Interviewer: The target is a nucleotidyltransferase family protein from Bellilinea, possibly one domain of it. The first template is a 63-residue minibinder.
Target sequence: MLPREFETALQTILEQLTGLPEAWALTGSVGMVLQGMPLQVHDIDVQTSPLGAIQIQQRLEGWMVEPVRQVESSFMRSLLGRAVVEGVEVEIIGGVQKRLEGGGWEEPVNVAEHRRRVEWRGLNVPVLVLEYEAEAYRRMGRLEKAEKIRRWLDSTKPLD
Starting binder: MTYEEMFAALTPKQQKKVDKLYAAKEKRYGPKRARELAEPLIRIILARRAAGLFGDDDDFFFF

Computed backbone of the complex, before any changes:
């Protein structure tokens, strides 16, 4: 169950992103909580395409605190922007690319291939599926987080 | 802490980031709205430092 300020912020985001042409999905702790994992939440993370990040920034203009810009680590790069909605930090993450072993970059993640919709308060909310999230965290070296997701998936498997 | 105290606790780079936000939002939405966005940005920056040293801004998947 999300804290009240997160429910209010999420409602606003869903309204502002209605009809967005580019595919997007919630990722991180809020996306996983909506899928039933018992986690504490810290912010709302929205993953999308590079163009989607620009579009979301436009829709959220009045809430933006850090404009969308390219960022990079040793393992990955993306566009990243930040907004604050109802006191909740919202991250806009566009076009995640993981670094290839031989140099260069994977193609930007196609979030449409890895999302499903969950019902929340009468709305259909796009979230990245937990199996994808677990593998993504493993590839980023966040092994404890990946294992936590895997244990959750195993604990909820049908016994059929 | 007051706004002034929180702002003073930021590094010079962080202070410039907040000033840039404030100036942009003040121009478009007025000083009240600019303050409403600048203050939580400062609190987010300071809370991350206090809560666990997520380091510099190089990694953006914090969990």
Every effect discussed here comes from computer-predicted structures judged at the modelled interface; none is measured.

Interviewer: Trial 1 is F61W, in the binder's C-terminal loop. What happens?

Designer: Predicted affinity is essentially unchanged, so the template stays. F61 packs on the target's M76. W61 reaches much further, covering V71, E72, S73, M76, R77, L80 and I93, with an H-bond to S78. The contacts don't explain why so much extra surface brings no predicted gain.

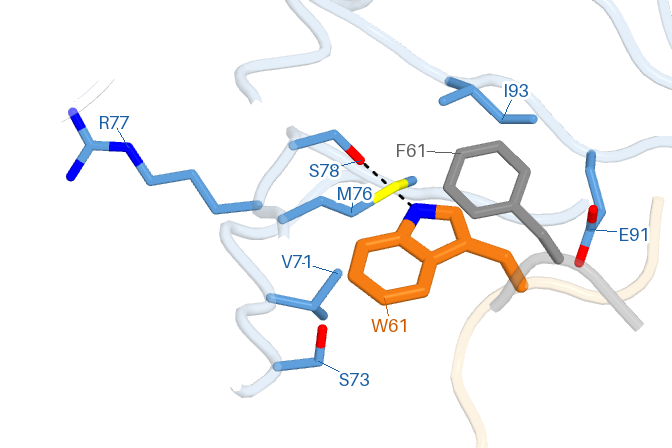
F61W with the old side chain in gray, the new one in orange and target residues, including V71, M76 and S78, in blue. Each close-up shows one of several predicted models, with close polar atoms joined by dashes; the text goes by what most predictions agree on, which may be fewer bonds.

Interviewer: Trial 2 pairs I42L, in helix 3, with F60D, in the loop. How does the pair do?

Designer: It is expected to be a weaker binder, and the template stays. I42 has no steady target contact, and F60 only grazes the target's L80 and R82. The variant has no reliably predicted pose, so its own contacts can't be read. An acid near R82 looks sensible on charge, so charge alone doesn't account for the loss.

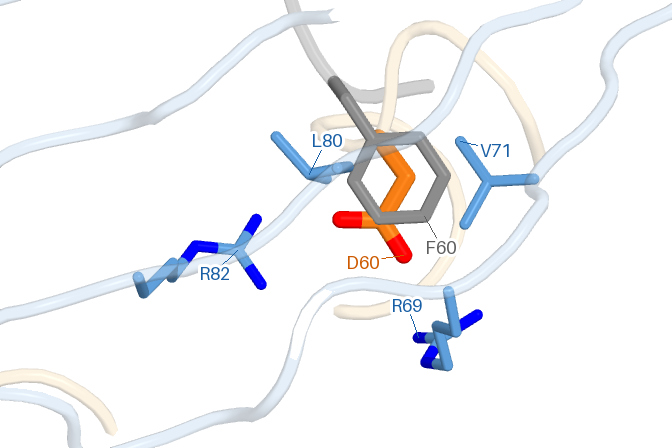
F60D laid onto the earlier design's pose, near target residues R69, V71, L80 and R82.

Interviewer: In trial 3, helix 3 takes I45Y. Does the aromatic ring help?

Designer: Predicted affinity falls, and I45 is kept. I45 touches nothing steadily, so the substitution gives up no clear contact. With Y45 the binder isn't placed with confidence, and the contacts leave the loss unexplained.

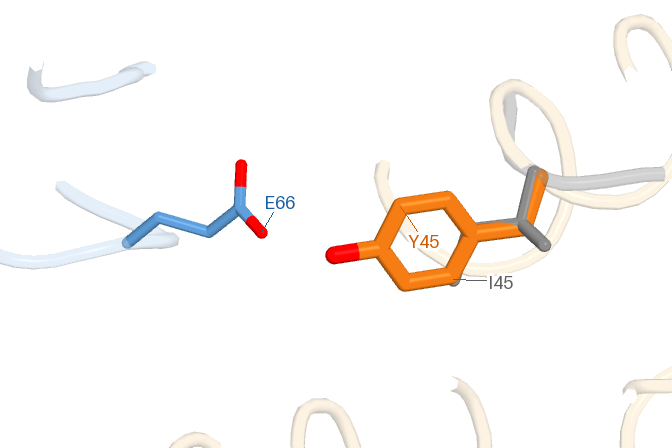
I45Y laid onto the earlier design's pose, near the target's E66.

Interviewer: Trial 4 combines R33S, in helix 3, with D59H, in the loop. And the result?

Designer: A predicted loss, so neither is carried forward. R33's side chain H-bonds to the backbone of the target's G62, while D59 has no steady contact. Serine is shorter and uncharged, so it may not replace that H-bond, but the variant's pose is uncertain and the two substitutions can't be separated.

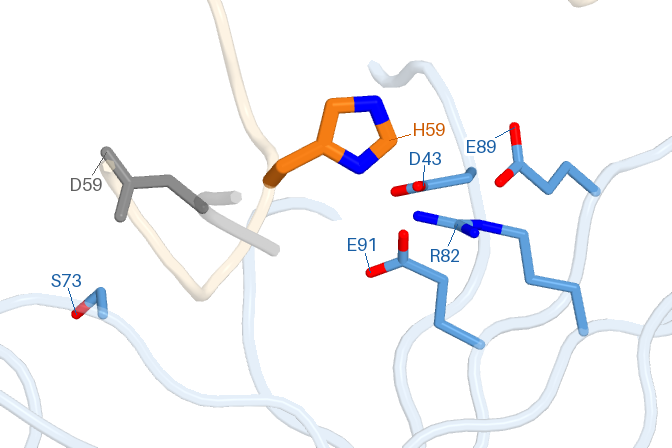
D59H laid onto the earlier design's pose, near target residues D43, S73, R82, E89 and E91.

Interviewer: Trial 5 changes two loop phenylalanines, F60Q and F62W. Where does that lead?

Designer: Predicted affinity rises, and both substitutions join the template. Q60 still brushes R82, and W62 lies lightly against E91 and I93, where F62 packs on E91. Polar glutamine may suit the neighbourhood of a charged arginine better than phenylalanine does, but such light contacts explain little, and the credit is shared.

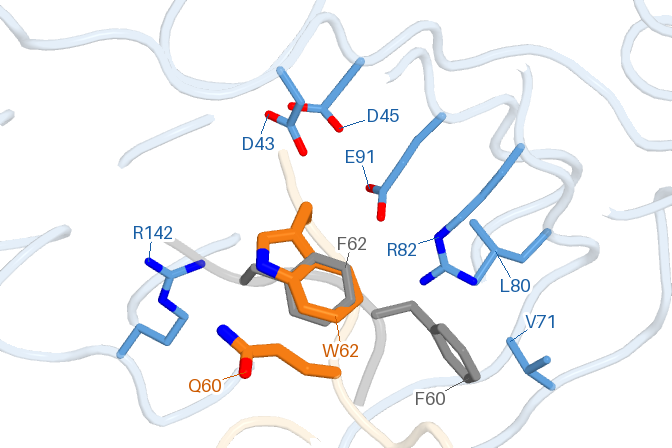
F60Q and F62W near target residues including L80, R82 and E91.

Interviewer: Trial 6 is R48H, in helix 3, on that new template. What does it do?

Designer: Predicted affinity drops sharply, so R48 stays. R48 forms a salt bridge with the target's E89 and packs on R82, despite sharing its charge. H48 yields no dependable pose. Histidine carries less positive charge than arginine at neutral pH, so a weaker attraction to E89 may be part of the reason.

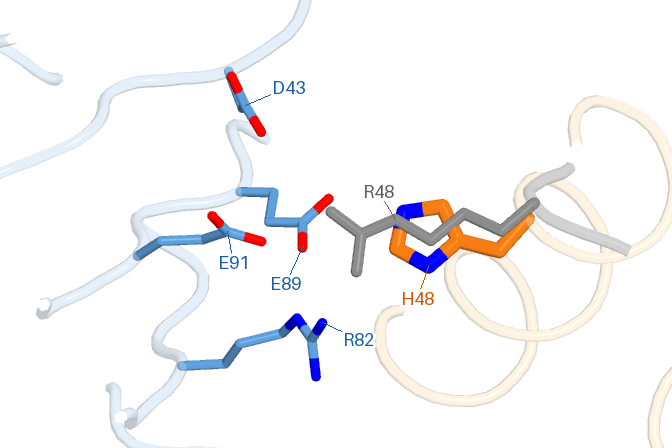
R48H near target residues D43, R82, E89 and E91.

Interviewer: Trial 7 is P40A, also in helix 3. Does trimming the side chain matter?

Designer: It is expected to be a stronger binder, and A40 enters the template. Both P40 and A40 pack on the target's V84, so the contact itself doesn't reveal where the gain comes from.

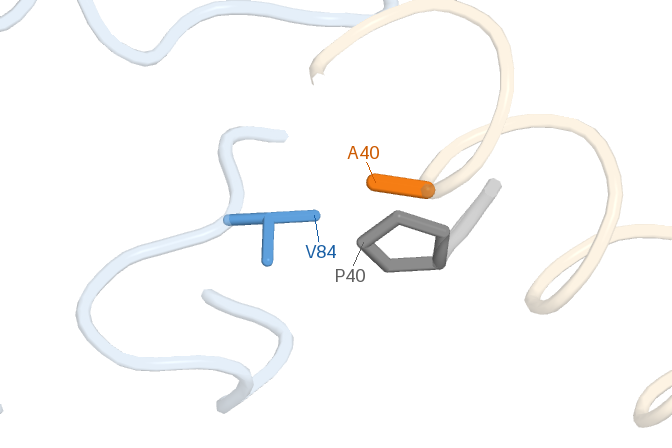
P40A beside the target's V84.

Interviewer: Trial 8 returns to the loop with F61D. How does an acid fare there?

Designer: Predicted affinity holds about level, and F61 remains. F61 now packs on the target's R82; D61 just grazes R142, the binder's pose shifts, and F63 no longer packs on Q47. The acid's attraction to nearby arginines may offset the lost packing, though that is tentative.

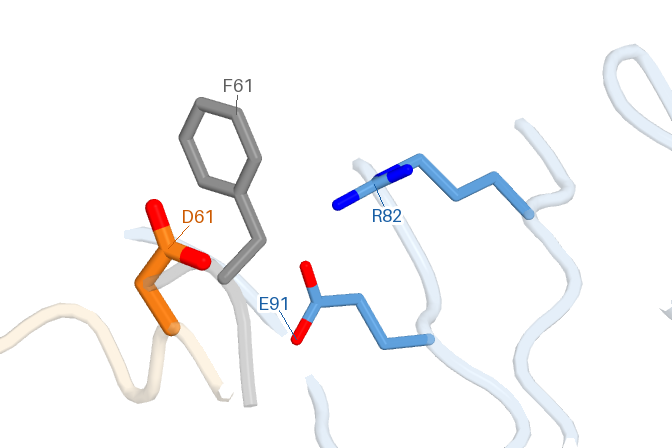
F61D near the target's R82 and E91.

Interviewer: Trial 9 joins Y29H, in helix 2, to R33S, in helix 3. What becomes of the template?

Designer: It stands, because this pair brings a large predicted loss. Y29 H-bonds to the target's E61 and packs on E61 and G62; H29 keeps only the H-bond. S33 has no steady contact, where R33 H-bonds to G62's backbone. The smaller ring and the short, uncharged serine probably hold this helical edge less well, but their shares are unknown.

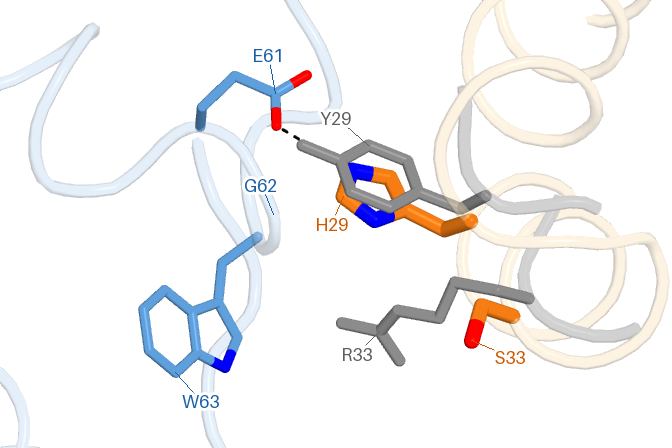
Y29H and R33S near the target's E61, G62 and W63.

Interviewer: Trial 10 puts F61W onto the current template, which now has Q60, W62 and A40. What is the outcome this time?

Designer: Predicted affinity increases, and W61 is carried forward. F61 packs on R82, whereas W61 covers V71, E72, S73, M76, R77, L80 and I93 and H-bonds to S78. Elsewhere, D59 gains a salt bridge with R69. The larger aromatic surface plausibly helps, yet W61 makes the same contacts in trial 1 without a gain, so the surrounding template seems to matter.

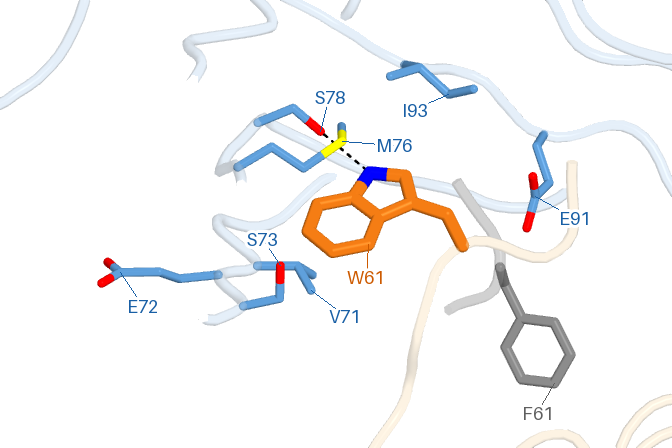
F61W on the later template, near target residues including V71, M76, S78 and I93.

Interviewer: Trial 11 enlarges two neighbours in helix 3, A40L and L41F. Does the added bulk pay?

Designer: No, predicted affinity is much lower, and A40 and L41 stay. L40 still packs on V84, and F41 still packs on V65 and E66. Nearby, though, K17 stops packing on E66 and L37 loses V65. The extra size may disturb those neighbours, but the trial can't say which substitution is responsible.

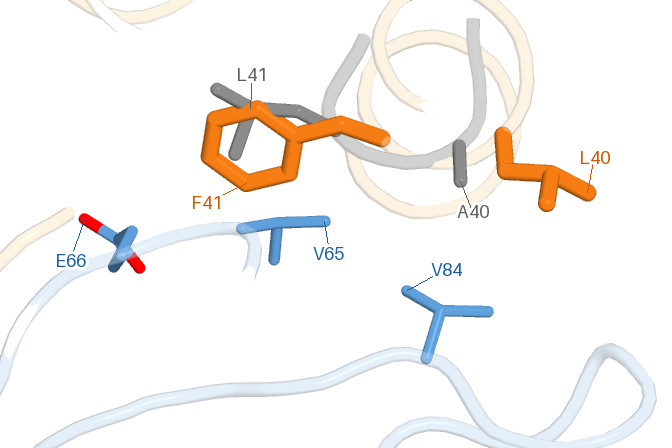
A40L and L41F near the target's V65, E66 and V84.

Interviewer: Trial 12 pairs L21V, in helix 2, with W62F, in the loop. What follows?

Designer: It is expected to be a far weaker binder, so both residues are kept. V21 still packs on the target's V65, as L21 does, with a smaller side chain. W62 packs on H42, and its backbone H-bonds to H42 and E91; F62 packs on M76 and M140 instead, without those H-bonds. Their loss may contribute, but the pair isn't separated.

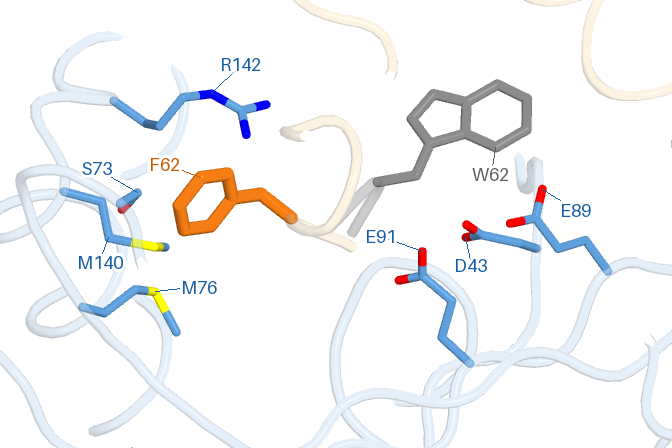
W62F near target residues including M76, E91 and M140.

Interviewer: Trial 13 combines L21E, in helix 2, with R33Y, in helix 3. How does it go?

Designer: Predicted affinity decreases steeply, and the template is unchanged. L21 packs on V65 and R33 H-bonds to G62's backbone; the variant has no trustworthy pose. A charged glutamate is a poor match for greasy V65, and tyrosine lacks arginine's charge. Either could hurt.

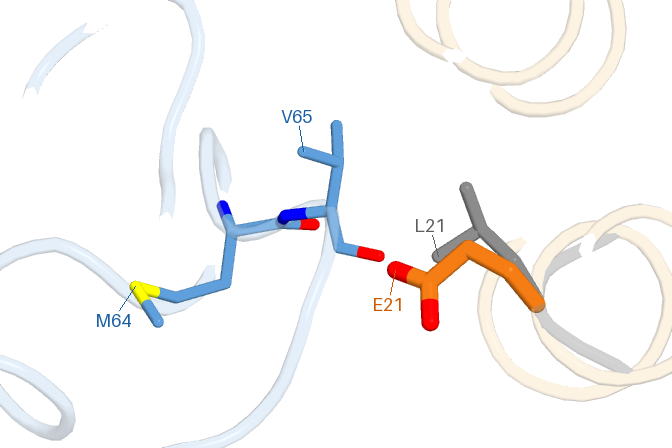
L21E laid onto the earlier design's pose, near the target's M64 and V65.

Interviewer: Trial 14 takes R48N, in helix 3, with F63S, at the binder's last residue. What is the prediction?

Designer: A large predicted loss, so R48 and F63 remain. R48 has salt bridges with E89 and E91, while N48 has no steady contact. F63 packs on D45, M76, I93, Y137 and M140, and its backbone H-bonds to R142; S63 only skims R142, and the pose shifts. Losing a charge and an aromatic ring together is a likely cause.

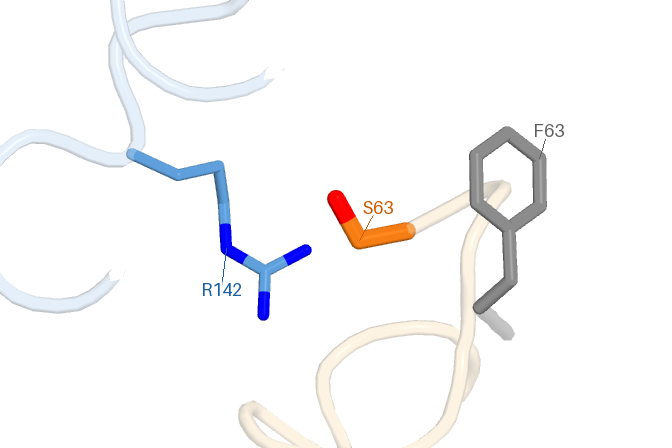
F63S with the old binder laid onto the new pose, near the target's R142.

Interviewer: Trial 15 is L41R alone, in helix 3, facing the target's V65 and E66. Does a positive charge suit that spot?

Designer: Apparently not: predicted affinity falls a long way, and L41 stays. R41 still packs on V65 and gains a salt bridge with E66. But K17 loses its own salt bridge with E66, and I44 no longer packs on V84. The new charge pairing seems to replace an existing one rather than add to it.

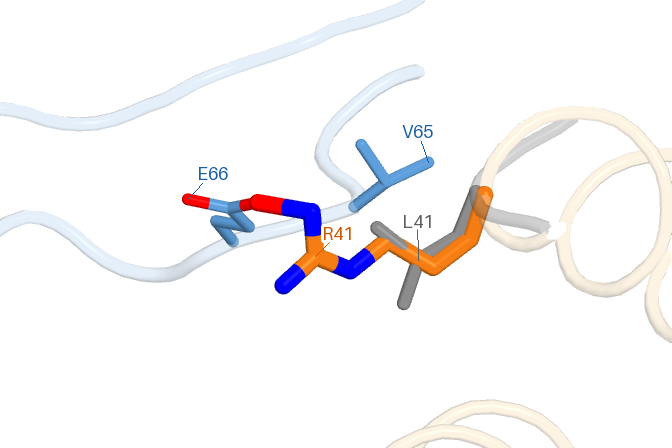
L41R near the target's V65 and E66.

Interviewer: Trial 16 sets R48G, in helix 3, beside F63L, at the C-terminus. Can a greasy but non-aromatic residue serve at 63?

Designer: Not in this pairing, which is expected to be a much weaker binder; the template holds. G48 loses the salt bridges with E89 and E91. L63 barely meets M76, the pose moves, and D59 loses its salt bridge with R69. Leucine is greasy but lacks the aromatic ring, which may matter here, though G48 clouds the comparison.

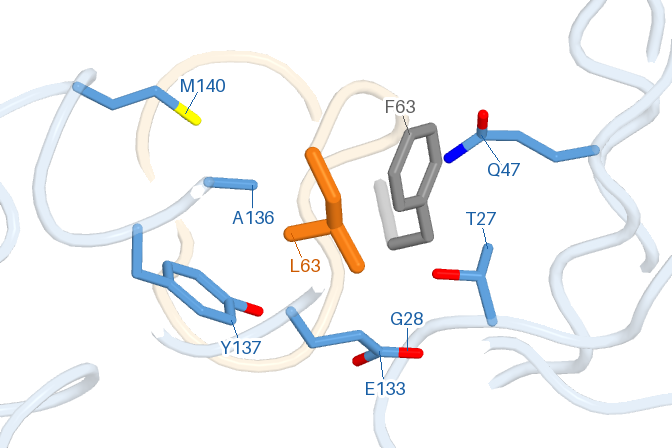
F63L with the old binder laid onto the new pose, near target residues including Q47, Y137 and M140.

Interviewer: Trial 17 brings I45Y and R48H together in helix 3. What happens to the template?

Designer: Predicted affinity is higher, and both substitutions are adopted. Y45 packs on the target's E66 and H-bonds to it, where I45 has no steady contact. H48 trades R48's salt bridges with E89 and E91 for an H-bond to E89. Y45's new polar contact may compensate for the lost charge. Each substitution loses alone on an earlier template, so the gain may depend on the pairing, the newer background, or both.

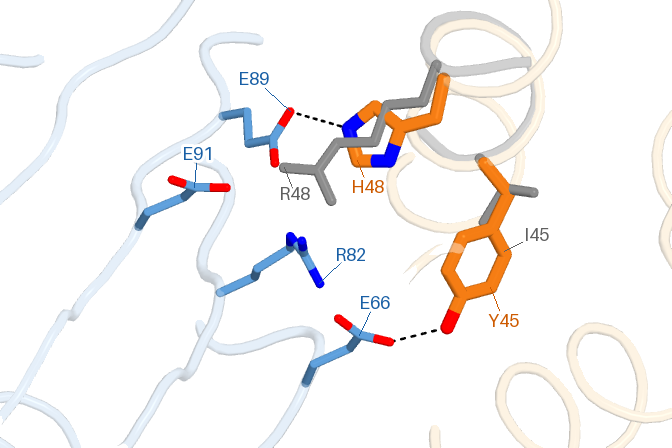
I45Y and R48H near the target's E66, R82, E89 and E91.

Interviewer: Which design stands as the overall best?

Designer: The one from trial 17, carrying P40A, I45Y, R48H, F60Q, F61W and F62W. Its predicted affinity is far higher than the starting binder's.
Best design: MTYEEMFAALTPKQQKKVDKLYAAKEKRYGPKRARELAEALIRIYLAHRAAGLFGDDDDQWWF

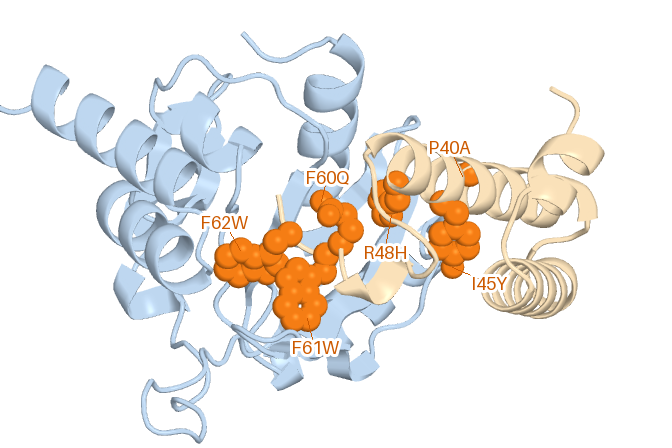
The whole complex, target pale blue and binder pale orange, with the side chains that differ from the start as orange spheres.

Interviewer: So what does this target want from a binder?

Designer: The predictions favor three kinds of contact. First, positive residues suit the acidic, helical edge: K17 meets E66, and K25 and R28 meet E61, though none of them is varied. R33 reaches G62's backbone; serine and tyrosine there appear only in losing pairs. Y29 packs on G62, and histidine loses alongside S33.

Second, the middle wants greasy side chains of the right size. L21 and L41 sit on V65. Arginine at 41 loses on its own; phenylalanine at 41, and valine or glutamate at 21, lose only in combinations. At 40, small alanine beats proline against V84, while leucine fails alongside F41. Y45 and H48 work together beside E66 and E89, but neither is favored alone in the earlier trials. Asparagine or glycine at 48 loses when F63 changes too.

Third, the C-terminal loop favors aromatics. W61 spreads over V71, M76 and L80, with a benefit that depends on the template. W62 gains alongside Q60, and F63 fills the area around D45, Y137 and M140. Avoid swapping F63 for serine or leucine, with the caution that R48 changes in both trials. Above all, avoid judging a substitution by its own new contact: R41 gains a salt bridge, yet its neighbours lose theirs and the predicted affinity falls.